Client: How does a minibinder grip a site that mixes aromatic rings, histidines and exposed backbone with charged side chains? The target is a bacterial DinB superfamily protein.

Target sequence: MNDFAALYHRDITRLRQEIDAYATEDALWLTTEGISNPAGNLCLHLIGNLRTFIGLGLGGYPYVRDRAAEFASRNIPKAELLAALDELLPIITDSVGKLSEEDLKKPYPDNPLGYEMSVGYFLIHLNGHLNYHLGQIDYHRRILTHNGAIPLASK

Starting binder: MNVKVGDVIAVKDENGNPFEFEVIAIDGDTVRFRVTEDDYVSHAQLTAESDDELLAKMQEFVNRQ

Predicted structure:
């Protein structure tokens, strides 16, 4: 497994752990002053983003994105979010894991940022985006559920 | 076009999520931006022949991310 695949696997696994660690399901959907998007919507957004740009764009896994629903959905059960993350993980790992060093240097087959960039460049961008929202989810969970400790034994 | 380096243009996606585009360079019809979405910072580069076309492309960009 190449370095990109290993880090995406680690970080999507962490996203699943963060969602699972919410003490109540309702908290996934709570907003408070200063927070535009609760963790439930950020989770859906990350799934849609990664399924689109990595699963479909690099791995050939069909996906029809509904970006509007990523931010408009409310009160999806935790179990459904976890199931979607369990589906996401092997798709992203396979899609990235089969890329050669030469593949990483090729242009990404689309211009989602408006300029030409390598596959490798875009994977770094998308990993940064994933980890940024992971940080938002972690602080959202700590602030709203008061469970400052996560069971970290499997991390 | 009337944009200049340092201008900040606010655009909302179809869900009302705010994006801010800071103009960081202009090369002919091509404008390079620093883009902020929910405090996540990235870059965009859009080519347009008019202010109306530029705004339309910014709207398309935010609805895609």
């Amino acid at each position: 497994m190449n370095d990109f695949a290993a880090l995406y696997h680690r970080d999507i696994t962490r996203l699943r752990q963060e969602i699972d660690a919410y003490a109540t399901e309702d908290a996934l959907w709570l907003t408070t002053e200063g927070i535009s998007n609760p963790a439930g919507n950020l989770c859906l957004h990350l799934i849609g983003n990664l399924r689109t740009f990595i699963g479909l764009g690099l791995g050939g896994y069909p996906y029809v994105r509904d970006r509007a629903a990523e931010f408009a959905s409310r009160n999806i059960p935790k179990a459904e979010l976890l199931a979607a993350l369990d589906e996401l993980l092997p798709i992203i790992t396979d899609s990235v894991g089969k890329l050669s060093e030469e593949d990483l240097k090729k242009p990404y087959p689309d211009n989602p940022l408006g300029y030409e960039m390598s596959v490798g460049y875009f994977l770094i961008h998308l990993n940064g985006h994933l980890n940024y929202h992971l940080g938002q989810i972690d602080y959202h969970r700590r602030i709203l559920t008061h469970n400052g400790a996560i069971p970290l034994a499997s991390k | 076009m009337n944009v200049k380096v340092g201008d900040v243009i606010a655009v909302k996606d179809e869900n009302g999520n705010p994006f801010e585009f800071e103009v960081i360079a202009i090369d002919g019809d091509t404008v390079r931006f620093r883009v902020t979405e929910d405090d996540y910072v990235s870059h965009a580069q859009l080519t347009a022949e008019s202010d109306d076309e530029l705004l339309a492309k910014m709207q398309e960009f935010v609805n895609r991310q």

Consultant: It has to cover greasy surfaces while finding partners for the polar groups it buries. The structures and outcomes here all come from prediction, with no binding measured. Every swap is in the binder, and each mutant is compared with the parent, the best design so far.

Client: Take D39G. Asp39, in a loop, hydrogen-bonds through its backbone to the target's Tyr132.

Consultant: Predicted binding is improved, and this mutant becomes the parent. Gly39 only grazes Tyr132, and binder Asp38 loses a bond to target Gln136, so the contacts don't explain the gain. Perhaps the loop benefits from glycine's flexibility.

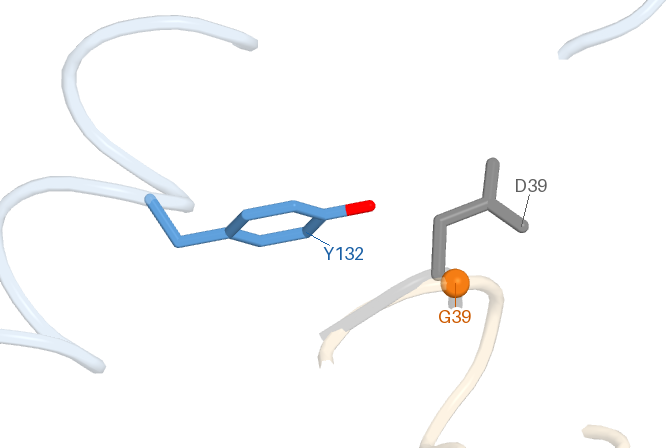
D39G beside target Tyr132, with the old side chain gray, the new one orange and target residues blue. Here and below, any dashes link polar atoms that lie close in one sampled model; the text goes by what most predictions agree on, which may be fewer bonds.

Client: And Q65E? Gln65 ends the binder's helix, bonding through its backbone to target Asn49 and Arg65, and also to the backbone of target Pro112.

Consultant: The calculation disfavors it. Glu65 makes backbone bonds to target Arg65 and Arg67 but loses Asn49 and Pro112. A carboxylate cannot donate a hydrogen bond as an amide can, which may shift the helix end.

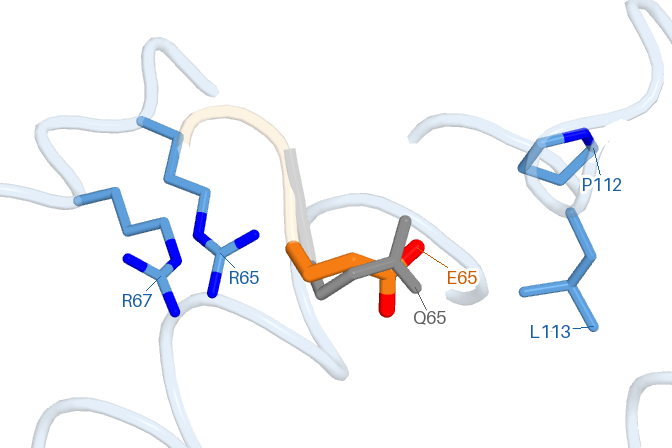
Q65E with target Arg65, Arg67, Pro112 and Leu113.

Client: What about F19M + A44D + Q45K? Phe19 skims target Arg67, and Ala44 skims target Leu113 and Tyr115. Gln45 pairs backbone to backbone with Leu113 and rests on Tyr115.

Consultant: Predicted binding is greatly reduced, and no reliable complex emerges. New charges beside a hydrophobic loop could be costly, but no single swap can be blamed.

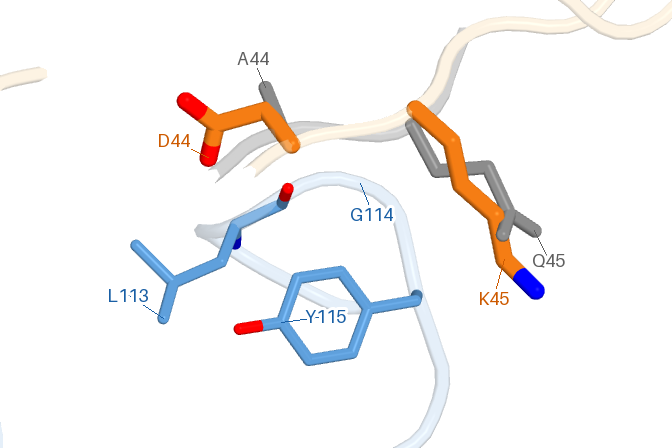
Q45K + A44D near target Leu113, Gly114 and Tyr115.

Client: G39V + H43F + Q45T? Gly39 grazes target Tyr132, while His43 and Gln45 lie against target Tyr115.

Consultant: This is strongly disfavored, and the binder's placement becomes uncertain. Valine might strain the glycine loop, though the other swaps could matter as much.

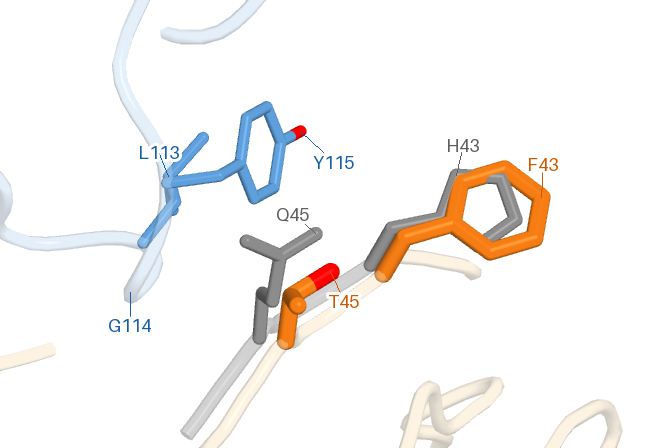
Q45T + H43F near target Leu113, Gly114 and Tyr115.

Client: F19M + G39D + R64L? Phe19 and Gly39 make only glancing contact. Arg64, in the helix, leans on target Pro112 and bonds through its backbone to target Arg65.

Consultant: Predicted binding is sharply reduced, with no dependable pose to inspect. The mutant undoes the favored glycine, but the other swaps may contribute too.

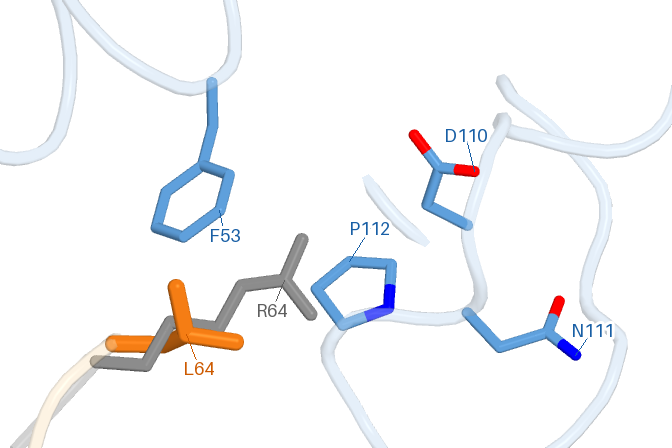
R64L with target Phe53, Asp110, Asn111 and Pro112.

Client: Y40F? Tyr40, on the fourth strand, sits against target His125, Gly128, His129 and Tyr132, with hydrogen bonds that include the backbones of both histidines.

Consultant: The calculation favors it, making it the new parent. Phe40 keeps the packing without those bonds, and binder Glu37 gains a bond to target His129. The hydroxyl probably doesn't repay the cost of burying it.

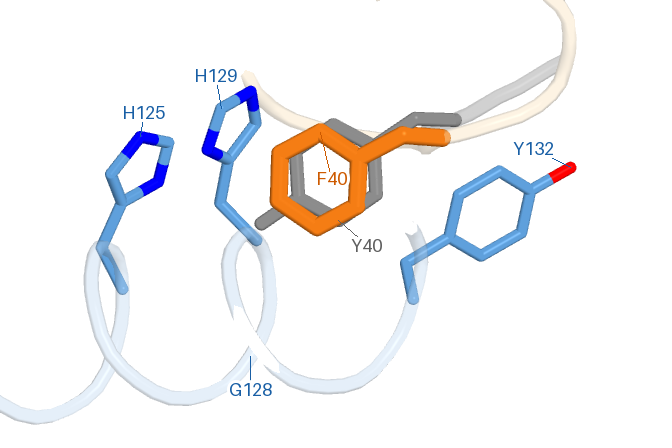
Y40F against target His125, Gly128, His129 and Tyr132.

Client: D29Q? Asp29 is in a loop with no lasting target contact.

Consultant: Predicted binding is essentially unchanged, so the parent stays. Gln29 is equally remote. Binder Glu37 loses its bond to target His129, suggesting that this bond matters little.

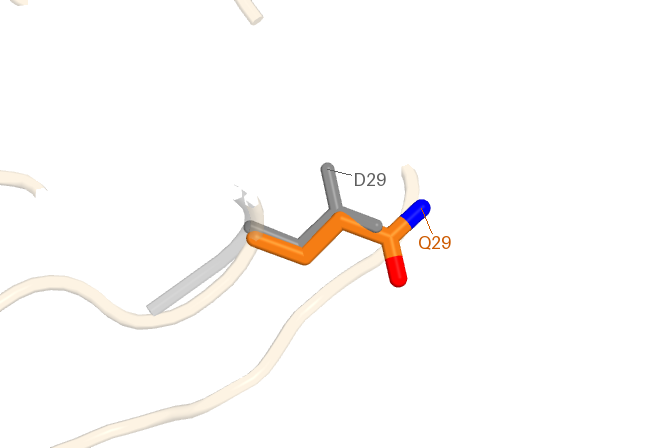
D29Q, with no target residue near enough to draw.

Client: N63R? Asn63, in the helix, just brushes target Arg67.

Consultant: It leaves predicted binding about level and isn't kept. Arg63 also only brushes Arg67, probably too lightly for repulsion to count. Binder Glu37 gains a salt bridge to that arginine without evident benefit.

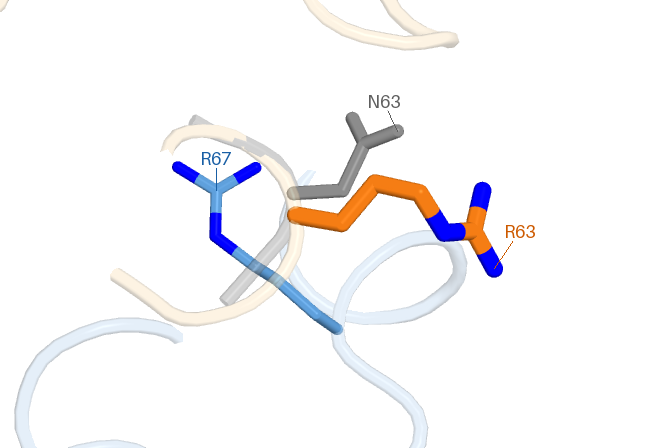
N63R near target Arg67.

Client: Q45S? Gln45 has that backbone pairing with target Leu113 and the contact with Tyr115.

Consultant: Predicted binding is effectively unchanged, and Gln45 stays. Serine preserves both contacts, so the long side chain seems dispensable.

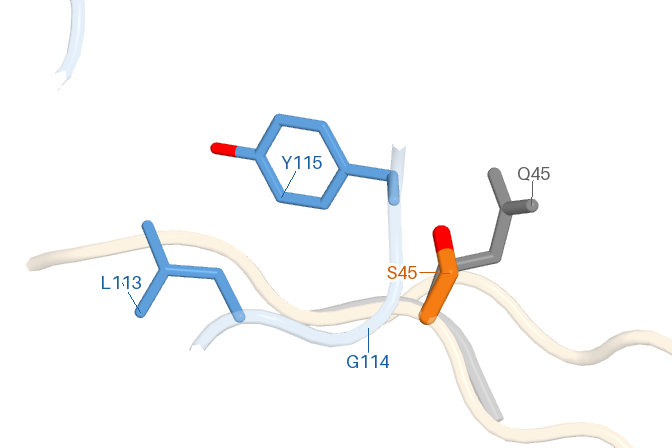
Q45S with target Leu113, Gly114 and Tyr115.

Client: N17D? Asn17, on the second strand, hydrogen-bonds to target Asn37 and lies against Phe71.

Consultant: The swap is disfavored. Asp17 hardly reaches either, and new contacts elsewhere, including binder Asp38 with target Asn37, don't compensate. A neutral amide likely suits this spot beside an aromatic ring better than a charge does.

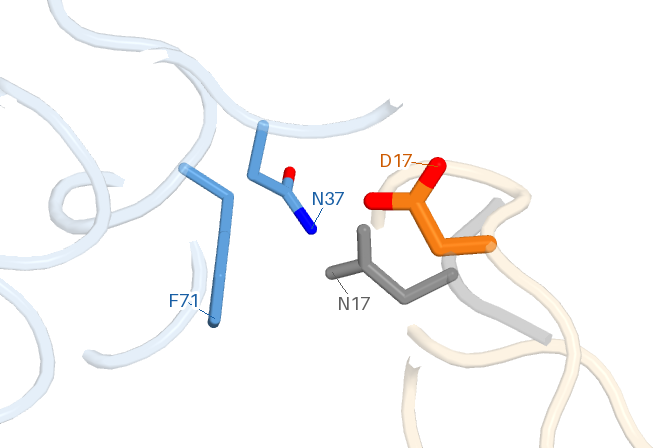
N17D near target Asn37 and Phe71.

Client: N15L + H43M + Q45N? Asn15, in a loop, bonds to the backbone of target Ala68 and nestles against Ala68 and Phe71. His43 and Gln45 touch target Tyr115.

Consultant: Predicted binding is reduced. Leu15 keeps the packing but loses the hydrogen bond, Met43 slips away from Tyr115, and Asn45 retains glutamine's contacts. The lost bond is a suspect, though this mutant cannot isolate it.

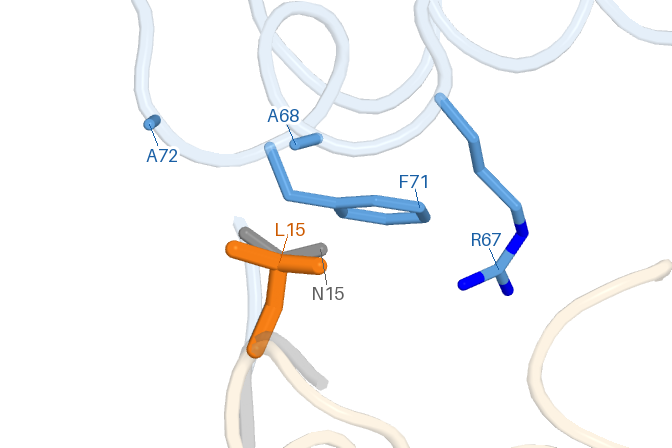
N15L with target Arg67, Ala68, Phe71 and Ala72.

Client: And N15K alone, replacing the same bond to target Ala68?

Consultant: The calculation disfavors it too. Lys15 spreads over target Ala68, Phe71 and Ala72 without making the bond. Both replacements keep the packing, which points to asparagine's hydrogen bond as the valuable part.

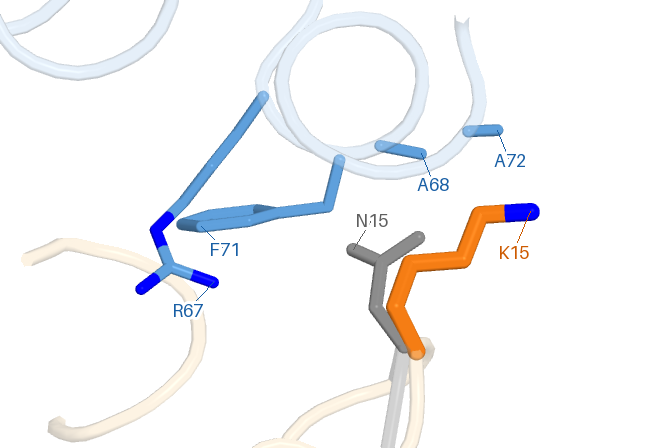
N15K with target Arg67, Ala68, Phe71 and Ala72.

Client: D13K? Asp13, on the first strand, forms a salt bridge with target Arg67.

Consultant: Predicted binding is greatly reduced. Lys13 puts a positive charge beside the arginine. Binder Asn15 also loses its hold on target Ala68, and binder Asn17 its packing on target Phe71, so repulsion probably dislodges the whole patch.

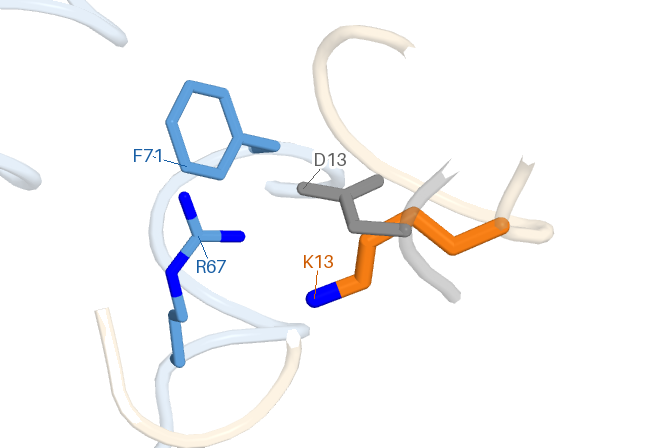
D13K near target Arg67 and Phe71.

Client: D38N + F40M + F61K? Asp38 bonds to target Ser36 and, through its backbone, Tyr132. Phe40 covers the target's His125 to Tyr132 patch, and Phe61 rests on target Leu113.

Consultant: It is heavily disfavored, with no trustworthy binding mode. Losing both aromatic rings plausibly removes important packing, but their effects cannot be separated from that of D38N.

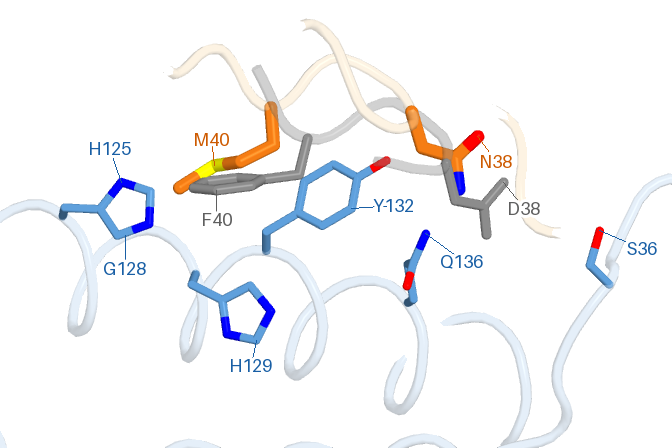
F40M + D38N with target Ser36, His125, Gly128, His129, Tyr132 and Gln136.

Client: N17W? That replaces the amide touching target Asn37 and Phe71 with a large ring.

Consultant: Predicted binding is reduced. Trp17 presses against target Asn37, Leu42 and Phe71 but, like aspartate, lacks the hydrogen bond to Asn37. Extra surface apparently cannot replace it.

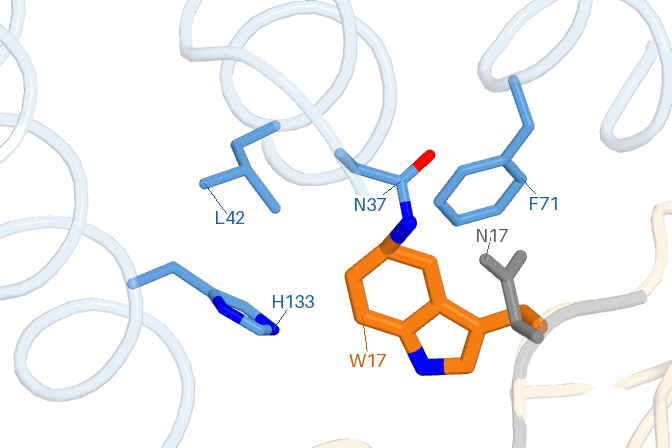
N17W with target Asn37, Leu42, Phe71 and His133.

Client: M1R + V23A + S42F? Met1 and Val23 have no persistent target contact, and Ser42, on the fourth strand, only grazes target His125.

Consultant: Predicted binding is improved, and all three swaps enter the parent. Phe42 packs against target Leu113 and His125, while Arg1 and Ala23 stay clear. Binder Arg64 and Gln65 lose contacts with target Pro112. The added ring is the likeliest cause of the gain, but no mutant tests it alone.

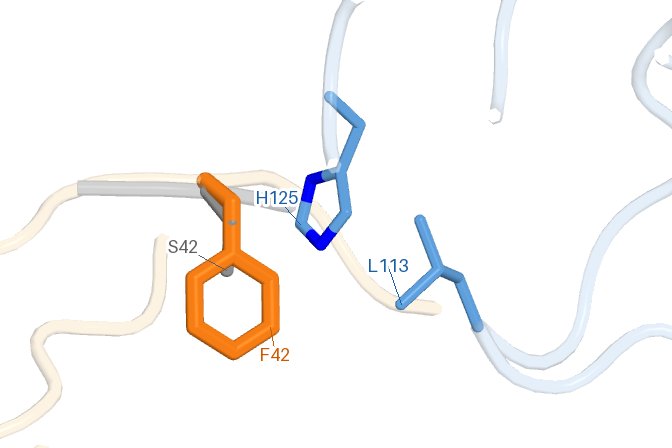
S42F with target Leu113 and His125.

Client: H43E + S50T + V62A? His43 lies on target Tyr115, Ser50 makes no regular contact, and Val62 skims target Arg67.

Consultant: Predicted binding is about the same, so none is kept. Glu43 largely leaves Tyr115, while binder Arg32 settles against it and binder Gln45 against target Gly114, possibly compensating.

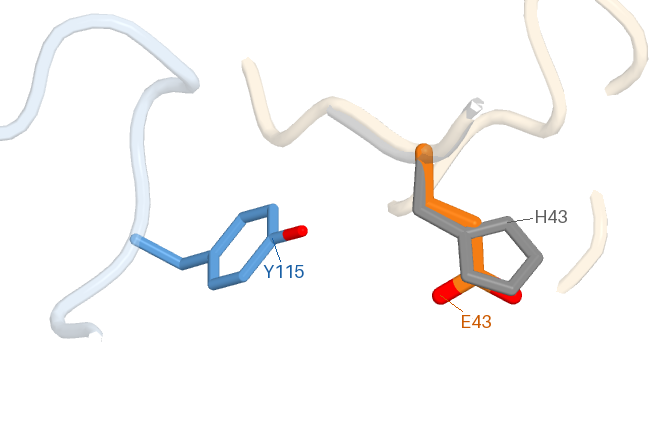
H43E near target Tyr115, in the mutant with S50T + V62A.

Client: K4R + D29Q + H43E? Of the old residues, only His43 keeps contact with the target, at Tyr115.

Consultant: The calculation shows no real preference, and the parent stands. Arg4 and Gln29 remain off the interface, and Glu43 only brushes target Leu113 and Tyr115.

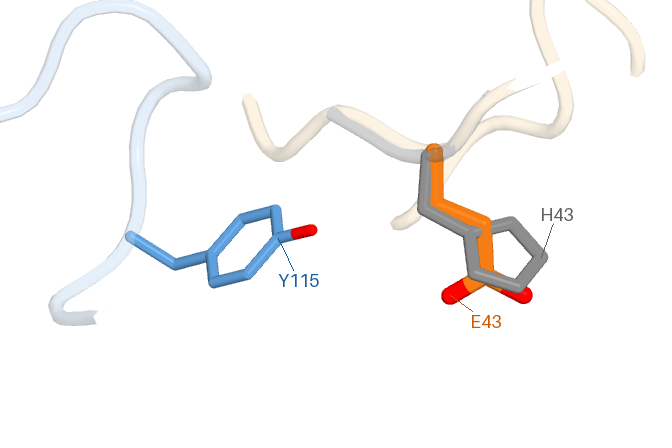
H43E near target Tyr115, in the mutant with K4R + D29Q.

Client: And H43E by itself, replacing the ring on target Tyr115?

Consultant: Predicted binding is practically unchanged, and His43 stays. The packing fades with no new contact to replace it, so it probably contributes little.

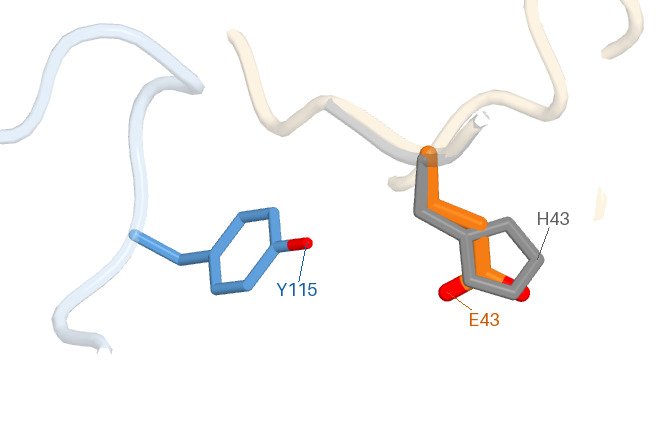
H43E alone near target Tyr115.

Client: Which design comes out best?

Consultant: The one carrying M1R + V23A + D39G + Y40F + S42F. Its predicted binding is greatly improved over the start, and its interface is modelled with confidence.

Final binder: RNVKVGDVIAVKDENGNPFEFEAIAIDGDTVRFRVTEDGFVFHAQLTAESDDELLAKMQEFVNRQ

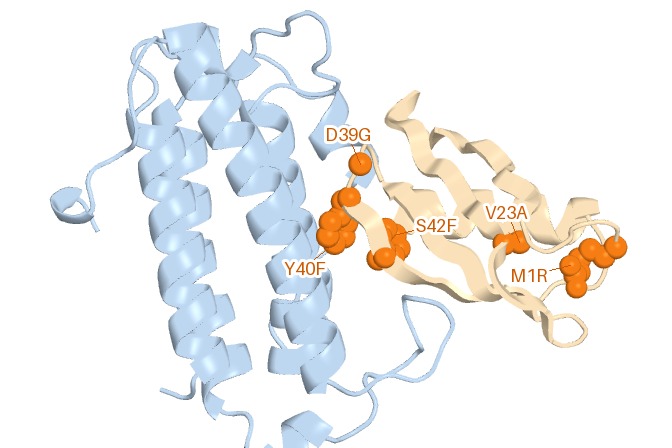
The final complex, with the target pale blue, the binder pale orange and side chains that differ from the start as orange spheres.

Client: So what does this target want from a binder?

Consultant: The predictions favor an aromatic center with well-matched polar contacts around it. Binder Phe40, without a hydroxyl, covers target His125, Gly128, His129 and Tyr132, with glycine preferred to aspartate at binder position 39. Binder Phe42 and Phe61 pack against target Leu113, though neither is tested alone.

On the polar side, they favor binder Asp13 opposite target Arg67, and small neutral amides at binder positions 15 and 17, bonding to the target's Ala68 backbone and Asn37. Glutamine is preferred to glutamate at the binder's end. Binder position 45 pairs with target Leu113 through its backbone and accepts serine, while position 43 tolerates glutamate.

They argue against a positive charge at binder position 13, a carboxylate at 17 or 65, and trading either asparagine's hydrogen bond for bulk.